Editing a minibinder against glutamate racemase

The target was a glutamate racemase from Bacteroidota, an enzyme that supplies D-glutamate for the bacterial cell wall. The site was a largely helical surface with a loop and a short strand, where small and nonpolar side chains lay among several positively charged ones.

Target sequence, possibly a single domain: MKTKSDNRPIGIFDSGIGGLTVASAIAKRMPNEQIIYFGDTAHLPYGDKSPDAIRTYSAGIFEFLKSKNCKAVVIACNTASAVATTTVRALAGKDILVINVIDPTSRYVASKFSKGKIGVIATKATVNSRIYAKRIEKRNENLKVTMLATPLLVSMIEEGFFNNNISQAIIDSYLSKSNLKDIDGLILGCTHFPLIKNEVQKYYKSHTEVIDSTEIVAEHTHHVLEKHGLLNQKSGGVHHFYVSDITPSFDASTKLFFGKKLKLEKKNLWV

Starting binder, 66 residues: VKLSDLTLIFRSGDLYLFVKEGEGSDYTLISYILQKRDGKWYLLKVTITYEEDDDYTIEYEEQQLN

The predicted pose of the binder on its target:
């Protein structure tokens, strides 16, 4: 029996460069796949935008990735996943698979915990959507989900300001809020938050599982591509990493998020 | 459906994407694509149905407007 092979790239998009954590996990899991990444750095932060703005940005990025002949698009951004998944799927139709970070993470959590309380830290837009609560509680009625907006964390992480006493104090201030009391698991509901996973786990010590969706999403992406006969069985092409606005700070940060330094290519979709 | 009941969320040339707030269910999401083909306007109702394994299916209902 011949195995199907599809050499078209996987598109991945995020509001910024934090989605490179998801891209790294996908590249490691599926080394034959070519990645086309887009970070919408010109519109940061998505967490402060209206749902209609986020849908508009996500649709434009999708059209760019479609123009690159992508076979699948991964919405790495938690905010865009919460607000724009349906919009992107409608545009993609039957021709391009669309994977988000919320659904596979929600399924993992609903299966992992038989009962208890799940916290989520995220952007304001993600919290206001209530999407994690809707997805997790529907899958497992014995779980209660509480969410907290943490607006300072994205900019703190993008400035490289973490792993120190001040960043730990900021993180602890958020995690000590009463609605996050006595949780069994905490979802890191933004692509930036994997970089502070150790500081978050330090607050909880060993009592709460800190849930990082990057490997969960990479495994789900592999599963869906395999199910649809879309895996590349041959050597993939060269990866391309685009941003809508480029700064020296973003260039310097690629090693933090991807695991090695990358060349970012500027692509302004909005002029 | 009436276009006045829809919210425009994306436009590219002759293609318009809309949603209607509150339409759909936990397993079914609905969007509308207005597009021009061969000098005629079509409205596509896009219904996305979610599966238990986080996969999904998509159905279209097309209506020519002119």
């Amino acid at each position: 029996m011949k195995t199907k092979s599809d050499n078209r790239p996987i598109g991945i998009f995020d509001s910024g460069i934090g989605g490179l954590t998801v891209a790294s996990a996908i590249a490691k899991r599926m080394p034959n796949e070519q990645i086309i990444y887009f970070g919408d750095t010109a519109h940061l932060p998505y967490g402060d935008k209206s749902p209609d703005a986020i849908r508009t940005y996500s649709a434009g990025i999708f059209e760019f990735l479609k123009s690159k002949n992508c076979k699948a698009v991964v919405i790495a951004c938690n905010t865009a996943s919460a607000v724009a998944t349906t919009t992107v799927r409608a545009l993609a139709g039957k021709d391009i698979l669309v994977i988000n970070v919320i659904d596979p993470t929600s399924r993992y959590v609903a299966s992992k915990f038989s009962k208890g309380k799940i916290g989520v830290i995220a952007t304001k837009a993600t919290v206001n959507s209530r999407i994690y609560a809707k997805r997790i509680e529907k899958r497992n009625e014995n779980l209660k989900v509480t969410m907290l907006a943490t607006p300072l964390l994205v900019s703190m992480i993008e400035e490289g300001f973490f792993n120190n006493n001040i960043s730990q104090a900021i993180i602890d201030s958020y995690l000590s809020k009463s609605n996050l009391k006595d949780i069994d698991g905490l979802i890191l509901g933004c692509t930036h938050f994997p970089l502070i996973k150790n500081e978050v786990q330090k607050y909880y010590k060993s009592h709460t599982e800190v849930i990082d969706s990057t490997e969960i999403v990479a495994e789900h992406t592999h599963h869906v591509l395999e199910k649809h006969g879309l895996l590349n069985q041959k050597s993939g092409g060269v990866h391309h990493f685009y941003v809508s606005d480029i700064t020296p700070s973003f260039d310097a940060s690629t090693k933090l998020f991807f695991g090695k330094k990358l060349k970012l290519e500027k692509k302004n979709l909005w002029v | 459906v009436k276009l006045s009941d829809l919210t425009l969320i994306f436009r590219s040339g002759d293609l318009y994407l809309f949603v209607k707030e509150g339409e759909g269910s936990d397993y079914t999401l609905i969007s509308y694509i207005l597009q021009k083909r061969d000098g005629k306007w079509y409205l596509l109702k896009v219904t996305i149905t979610y599966e238990e394994d986080d996969d999904y299916t998509i159905e279209y209902e097309e209506q020519q407007l002119n």

The binder presented five strands to this site. Its first two strands lay against the target's R55 to E63, T87 and L91, the fourth against R89 and A90, and the fifth ran past R89, G93 and V98, with an acidic end near R107 and K227. Each candidate was made from, and compared with, the best design up to that point, called the parent sequence. All structures and binding effects described here were predicted by computation, and none was an experimental observation.

The first candidate carried D54G, on the binder's fifth strand, and the modelled interface improved. The aspartate had rested on the target's D103 and R107 and formed a salt bridge with R139, whereas glycine only grazed R107 and H220. Nearby, the binder's E51 gained a salt bridge to the target's K227, and its D53 a hydrogen bond to H223. Removing a negative charge beside the target's D103 may have outweighed the lost ion pair. D54G was carried forward.

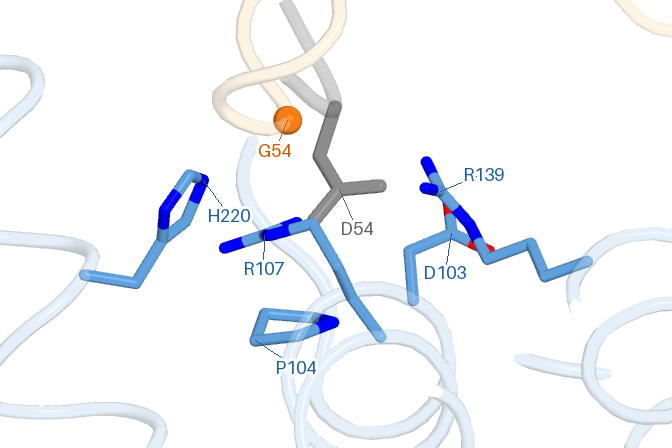
D54G, with the old side chain in gray, the new one in orange and target residues, including D103, R107 and R139, in blue. Each close-up shows one of several predicted models, with close polar atoms joined by dashes; the text goes by what most predictions agree on, which may be fewer bonds.

Y56L, on the same strand, was predicted to be strongly deleterious. The tyrosine had lain against the target's R89 and hydrogen-bonded to the backbone of V98. With leucine, which has neither a ring nor a polar tip, the binder could not be placed reliably, suggesting that the tyrosine anchored it.

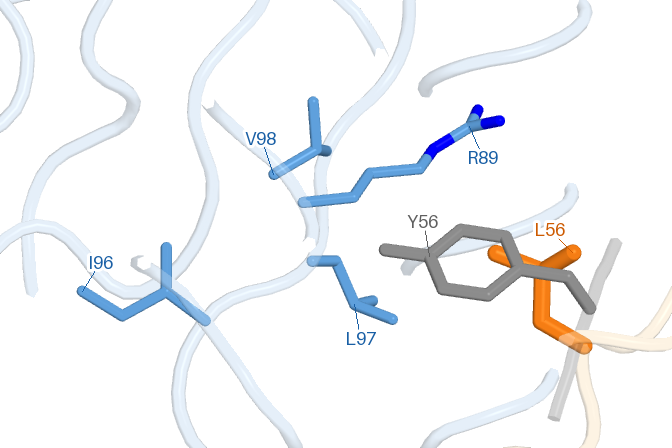
Y56L laid onto the parent's pose, near target residues R89 and V98.

With L29D, on the third strand, the modelled interface improved. Leucine had touched the target's T86, while aspartate formed a salt bridge with R135, and the binder's I58 picked up contact with the target's K94. A carboxylate plausibly suited these polar, positively charged surroundings better than a hydrocarbon did. The edit joined the parent sequence.

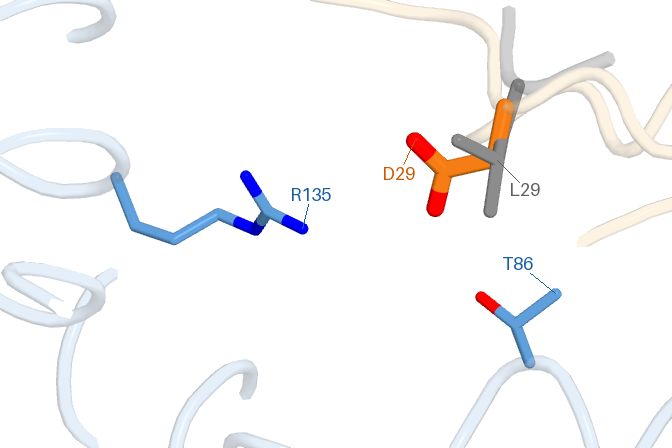
L29D with target residues T86 and R135.

The next candidate combined I33L, G54Q and D55E, and the modelled interface deteriorated. Leucine 33, on the third strand, only brushed the target, as isoleucine had, and glutamine 54 added contact with the target's P104, R107 and H220. Glutamate 55 kept the salt bridge to K227 but lost the aspartate's hydrogen bond to H228 and its close fit against that helix. The longer acid may have fitted poorly, although the three edits could not be separated.

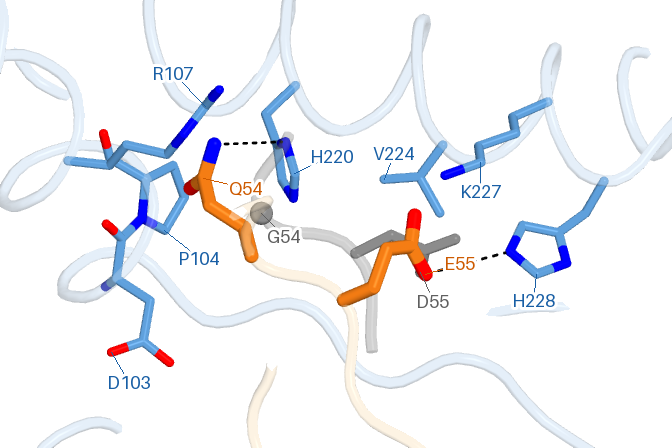
D55E and G54Q with target residues P104, R107, H220, K227 and H228.

Under Y56F the modelled interface deteriorated sharply, and no dependable binding arrangement emerged. Phenylalanine is tyrosine without its hydroxyl, so this was a clean comparison. A ring to lie on the target's R89 was apparently not enough without the hydrogen bond to the V98 backbone.

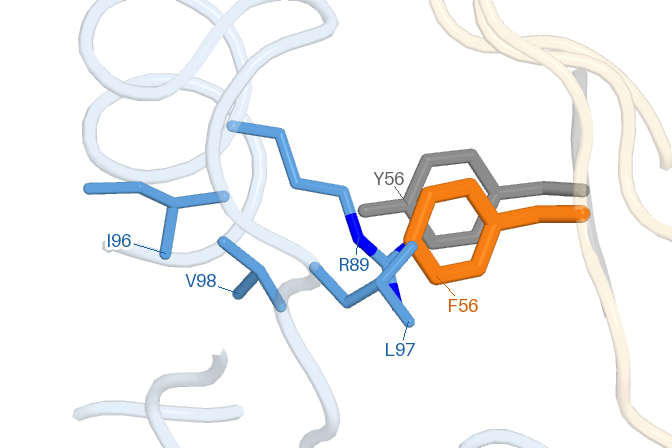
Y56F with target residues R89, I96, L97 and V98.

Together, L17M, D29F and I33S were predicted to be highly deleterious. On the second strand, methionine 17 kept leucine's contacts with the target's T87 and A90 but lost T86. Phenylalanine 29 touched T86 and gave up the R135 salt bridge, and serine 33 lost even a light touch on A90. Both lost charge pairing and thinner nonpolar contact could have contributed.

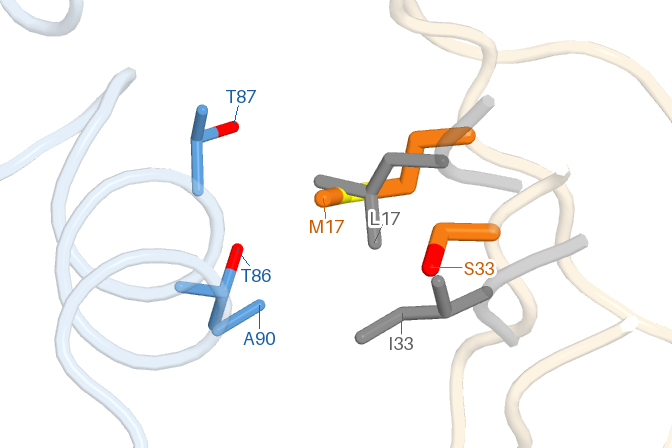
L17M and I33S with target residues T86, T87 and A90.

Y56H was predicted to be deleterious, though less so than leucine or phenylalanine there. Histidine still lay against the target's R89 but made no hydrogen bond to V98. Its polar ring was probably too short to reach the backbone as tyrosine had.

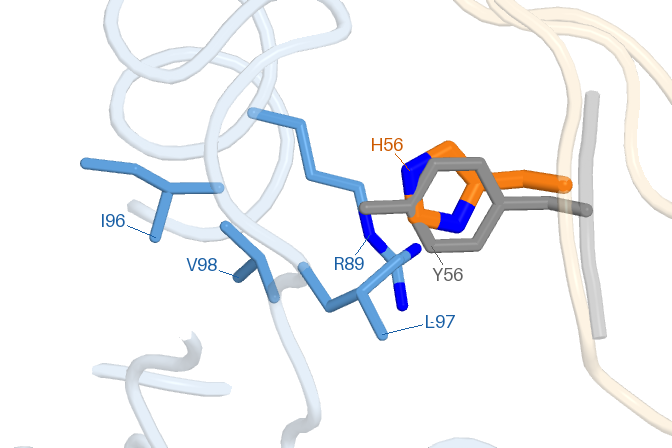
Y56H with target residues R89 and V98.

A candidate with L17Y, I48K and Y56M followed, and its modelled interface deteriorated severely. The binder moved on the target. Tyrosine 17 met the target's L91 instead of T86, T87 and A90, lysine 48 on the fourth strand lost isoleucine's contact with R89, and methionine 56 traded R89 and V98 for L97. Losing Y56 might have been enough, given the earlier single edits, and a lysine near the target's R89 could have added repulsion.

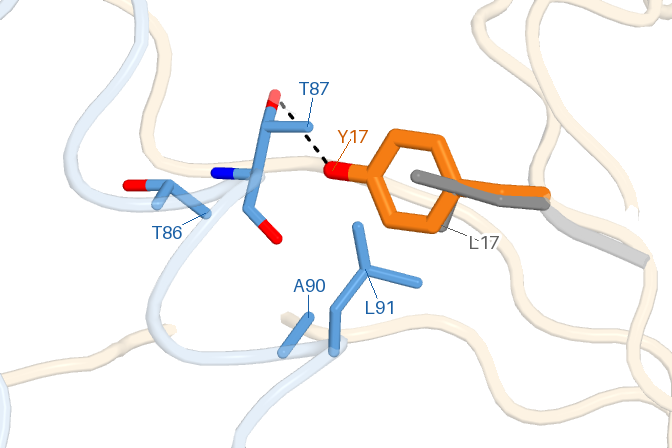
L17Y, with the old binder laid onto the new pose, near target residues T86, T87, A90 and L91.

The reversal G54D was predicted to be deleterious. Where glycine had hardly met the target, aspartate formed salt bridges with both R107 and R139, but it again sat against D103. Farther off, the binder's F10 lost the target's R55 and T87, and its L17 lost A90. Salt bridges are not automatically a gain, since charged groups must shed water to form them, and here a like charge lay close by.

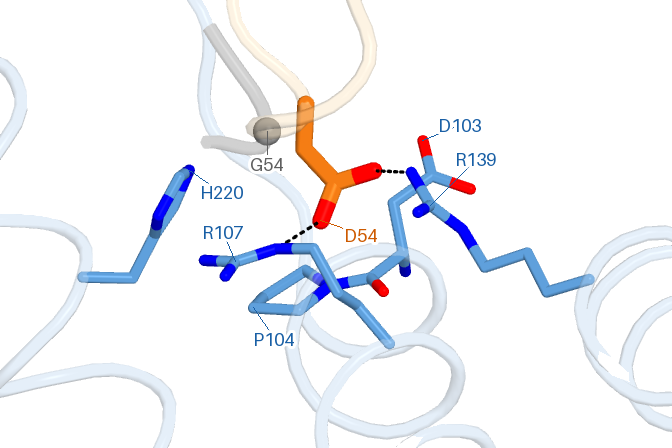
G54D with target residues D103, R107 and R139.

When E51D, D55W and Y60F were made together, the modelled interface deteriorated greatly. The shorter aspartate 51, on the fourth strand, no longer reached the target's K227. Tryptophan 55 lay on L97, I99, V224 and H228, but lacked the K227 salt bridge and the H228 hydrogen bond. Phenylalanine 60, on the fifth strand, touched G93 rather than K94, and the whole binder shifted. Losing both ion pairs to K227 was a plausible cause.

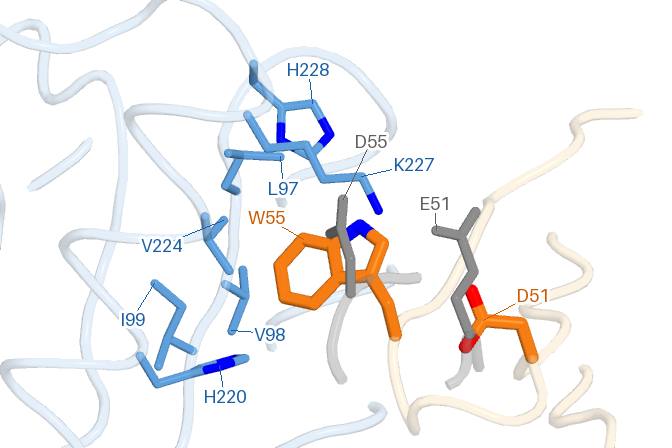
D55W and E51D with target residues L97, I99, V224, K227 and H228.

Y56K was predicted to be strongly deleterious, and left the binder without a credible placement. Lysine can donate hydrogen bonds, but it is flexible and would bring a positive charge beside the target's R89. It apparently could not replace a rigid ring that lay on that arginine while reaching V98.

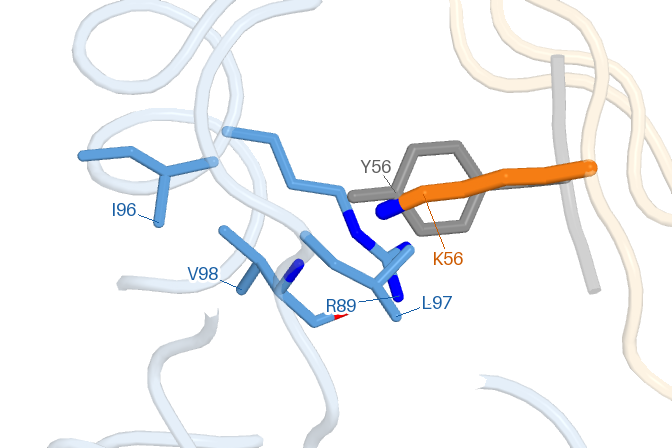
Y56K laid onto the parent's pose, near target residues R89 and V98.

For E51Q, G54W and D55Y in combination, the modelled interface deteriorated markedly. Glutamine 51 made no lasting contact, tryptophan 54 spread across the target's D103, R107, R135 and R139, and tyrosine 55 rested on V224 and H228. Again the salt bridges from binder positions 51 and 55 to K227 were gone, and added aromatic surface did not appear to compensate.

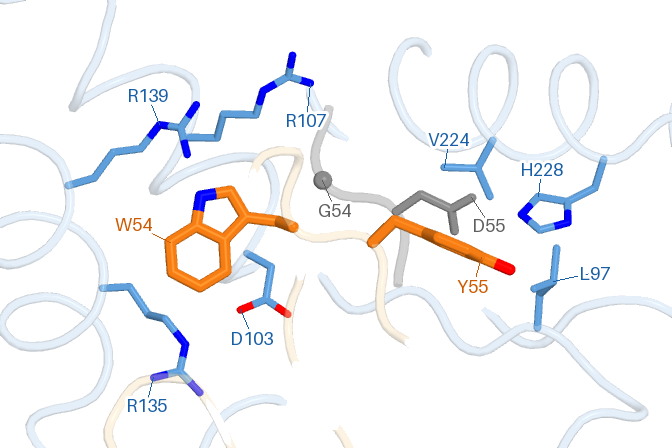
D55Y and G54W with target residues D103, R107, R139, V224 and H228.

D53E, in the loop before the fifth strand, was predicted to be deleterious. Aspartate had touched and hydrogen-bonded to the target's H223 while pairing with K227. Glutamate paired with R107 instead. The charge was unchanged, so the extra methylene probably carried it away from the better partners.

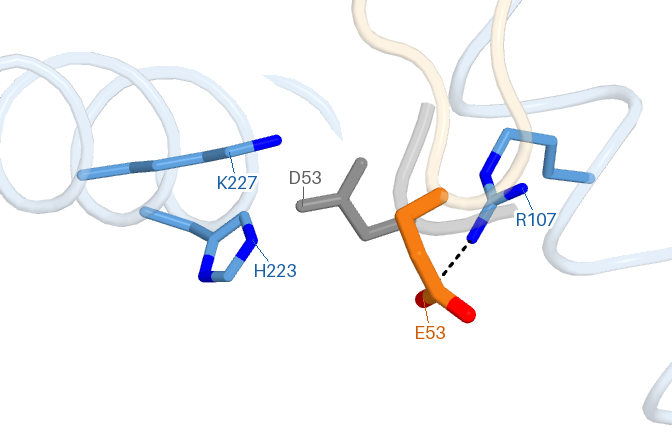
D53E with target residues R107, H223 and K227.

G54L was predicted to be neutral. Leucine added contact with the target's D103, P104, R107 and H220, while the binder's I9 and F10 lost contact with the target's R55. There was evidently room for a side chain at position 54, which suggested that aspartate's drawback had been its charge rather than its size. The parent sequence kept glycine.

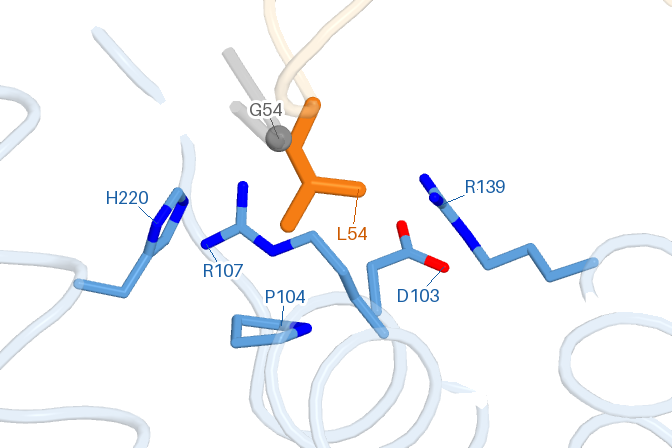
G54L with target residues D103, P104, R107 and H220.

S12F, L17F and I58V came as a set, and the modelled interface improved. Serine 12, on the first strand, had made no lasting contact, whereas phenylalanine lay on the target's A59, G60 and E63. Small helix residues such as alanine and glycine leave a flat surface that can suit a ring. Phenylalanine 17 touched T87 and L91, giving up T86 and A90, and valine 58 kept G93 but lost K94. The new contact at position 12 was an attractive explanation, but no edit was tested alone. All three were carried forward.

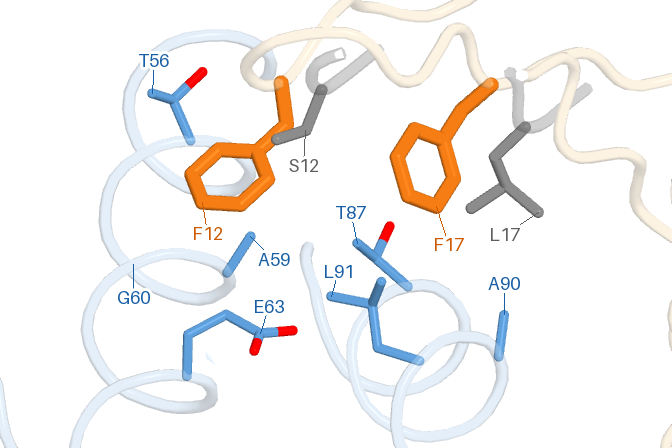
L17F and S12F with target residues A59, G60, E63, T87 and L91.

With L44K, on the fourth strand, the modelled interface deteriorated. Neither leucine nor lysine made steady contact with the target, so direct interactions did not explain the result. Elsewhere, the binder's F10 lost the target's D52 and its I48 lost T86, hinting at an indirect effect.

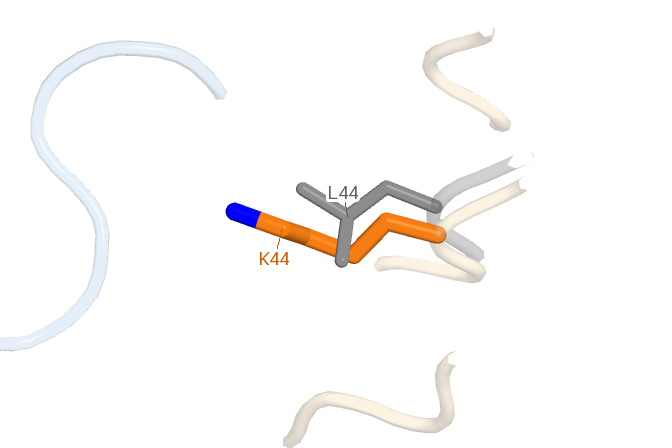
L44K, with no target residue near enough to be drawn.

E52D, in the loop after the fourth strand, left the modelled interface essentially unchanged. Both acids only skimmed the target's R107, so their length probably mattered little. The edit was not kept.

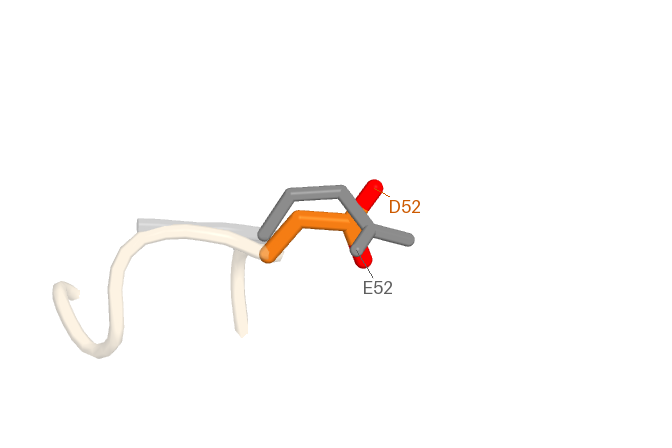
E52D, with no target residue close enough to appear.

R11K, on the first strand, was predicted to be neutral. Lysine preserved the charge and, like arginine, made only glancing contact with the target's T56, so little was altered. The parent sequence stayed as it was.

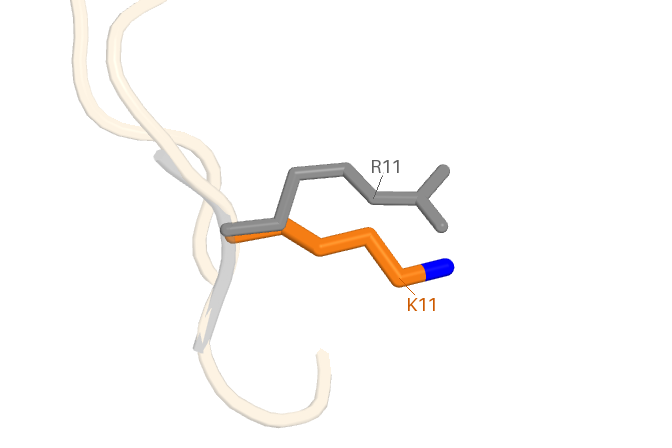
R11K, with no target residue within drawing range.

The best design overall carried S12F, L17F, L29D, D54G and I58V. Its interface was confidently modelled and was predicted to be far better than that of the starting binder.

Final binder: VKLSDLTLIFRFGDLYFFVKEGEGSDYTDISYILQKRDGKWYLLKVTITYEEDGDYTVEYEEQQLN

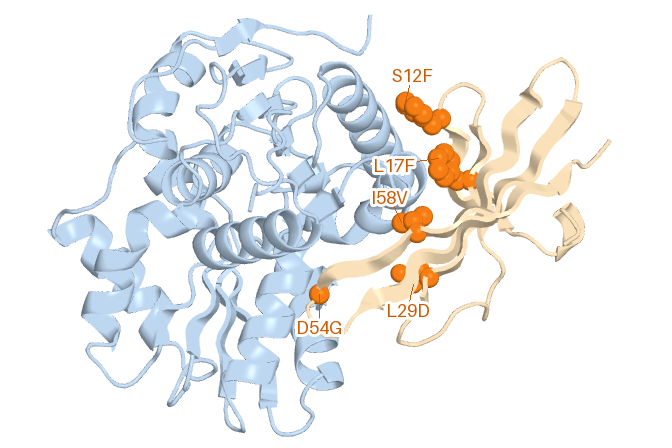
The final complex, with the target in pale blue, the binder in pale orange and side chains that differ from the start as orange spheres.

Above all, the predictions favored tyrosine at binder position 56, with its ring on the target's R89 and its hydroxyl directed at the V98 backbone. Every replacement tried, even phenylalanine, gave a poorer modelled interface. They also favored acids at binder positions 51, 53 and 55, all paired with the target's K227, with D53 bonded to H223 and D55 to H228. Length mattered at 53, and candidates that lengthened or replaced D55 also fared worse, though always alongside other edits.

The nonpolar side of the favored interface used phenylalanines at binder positions 10, 12 and 17, covering the target's D52 to E63 stretch, T87 and L91, with I33, V46 and I48 around T86, R89 and A90. Aspartate was preferred to leucine at binder position 29, although in the final model it touched the target's T86 and its R135 salt bridge was no longer evident. Glycine or leucine served at 54, and conservative changes were tolerated at 11 and 52. The predictions argued against aspartate at 54, beside the target's D103, against lysine at 44, and against trading well-placed polar interactions for bulk.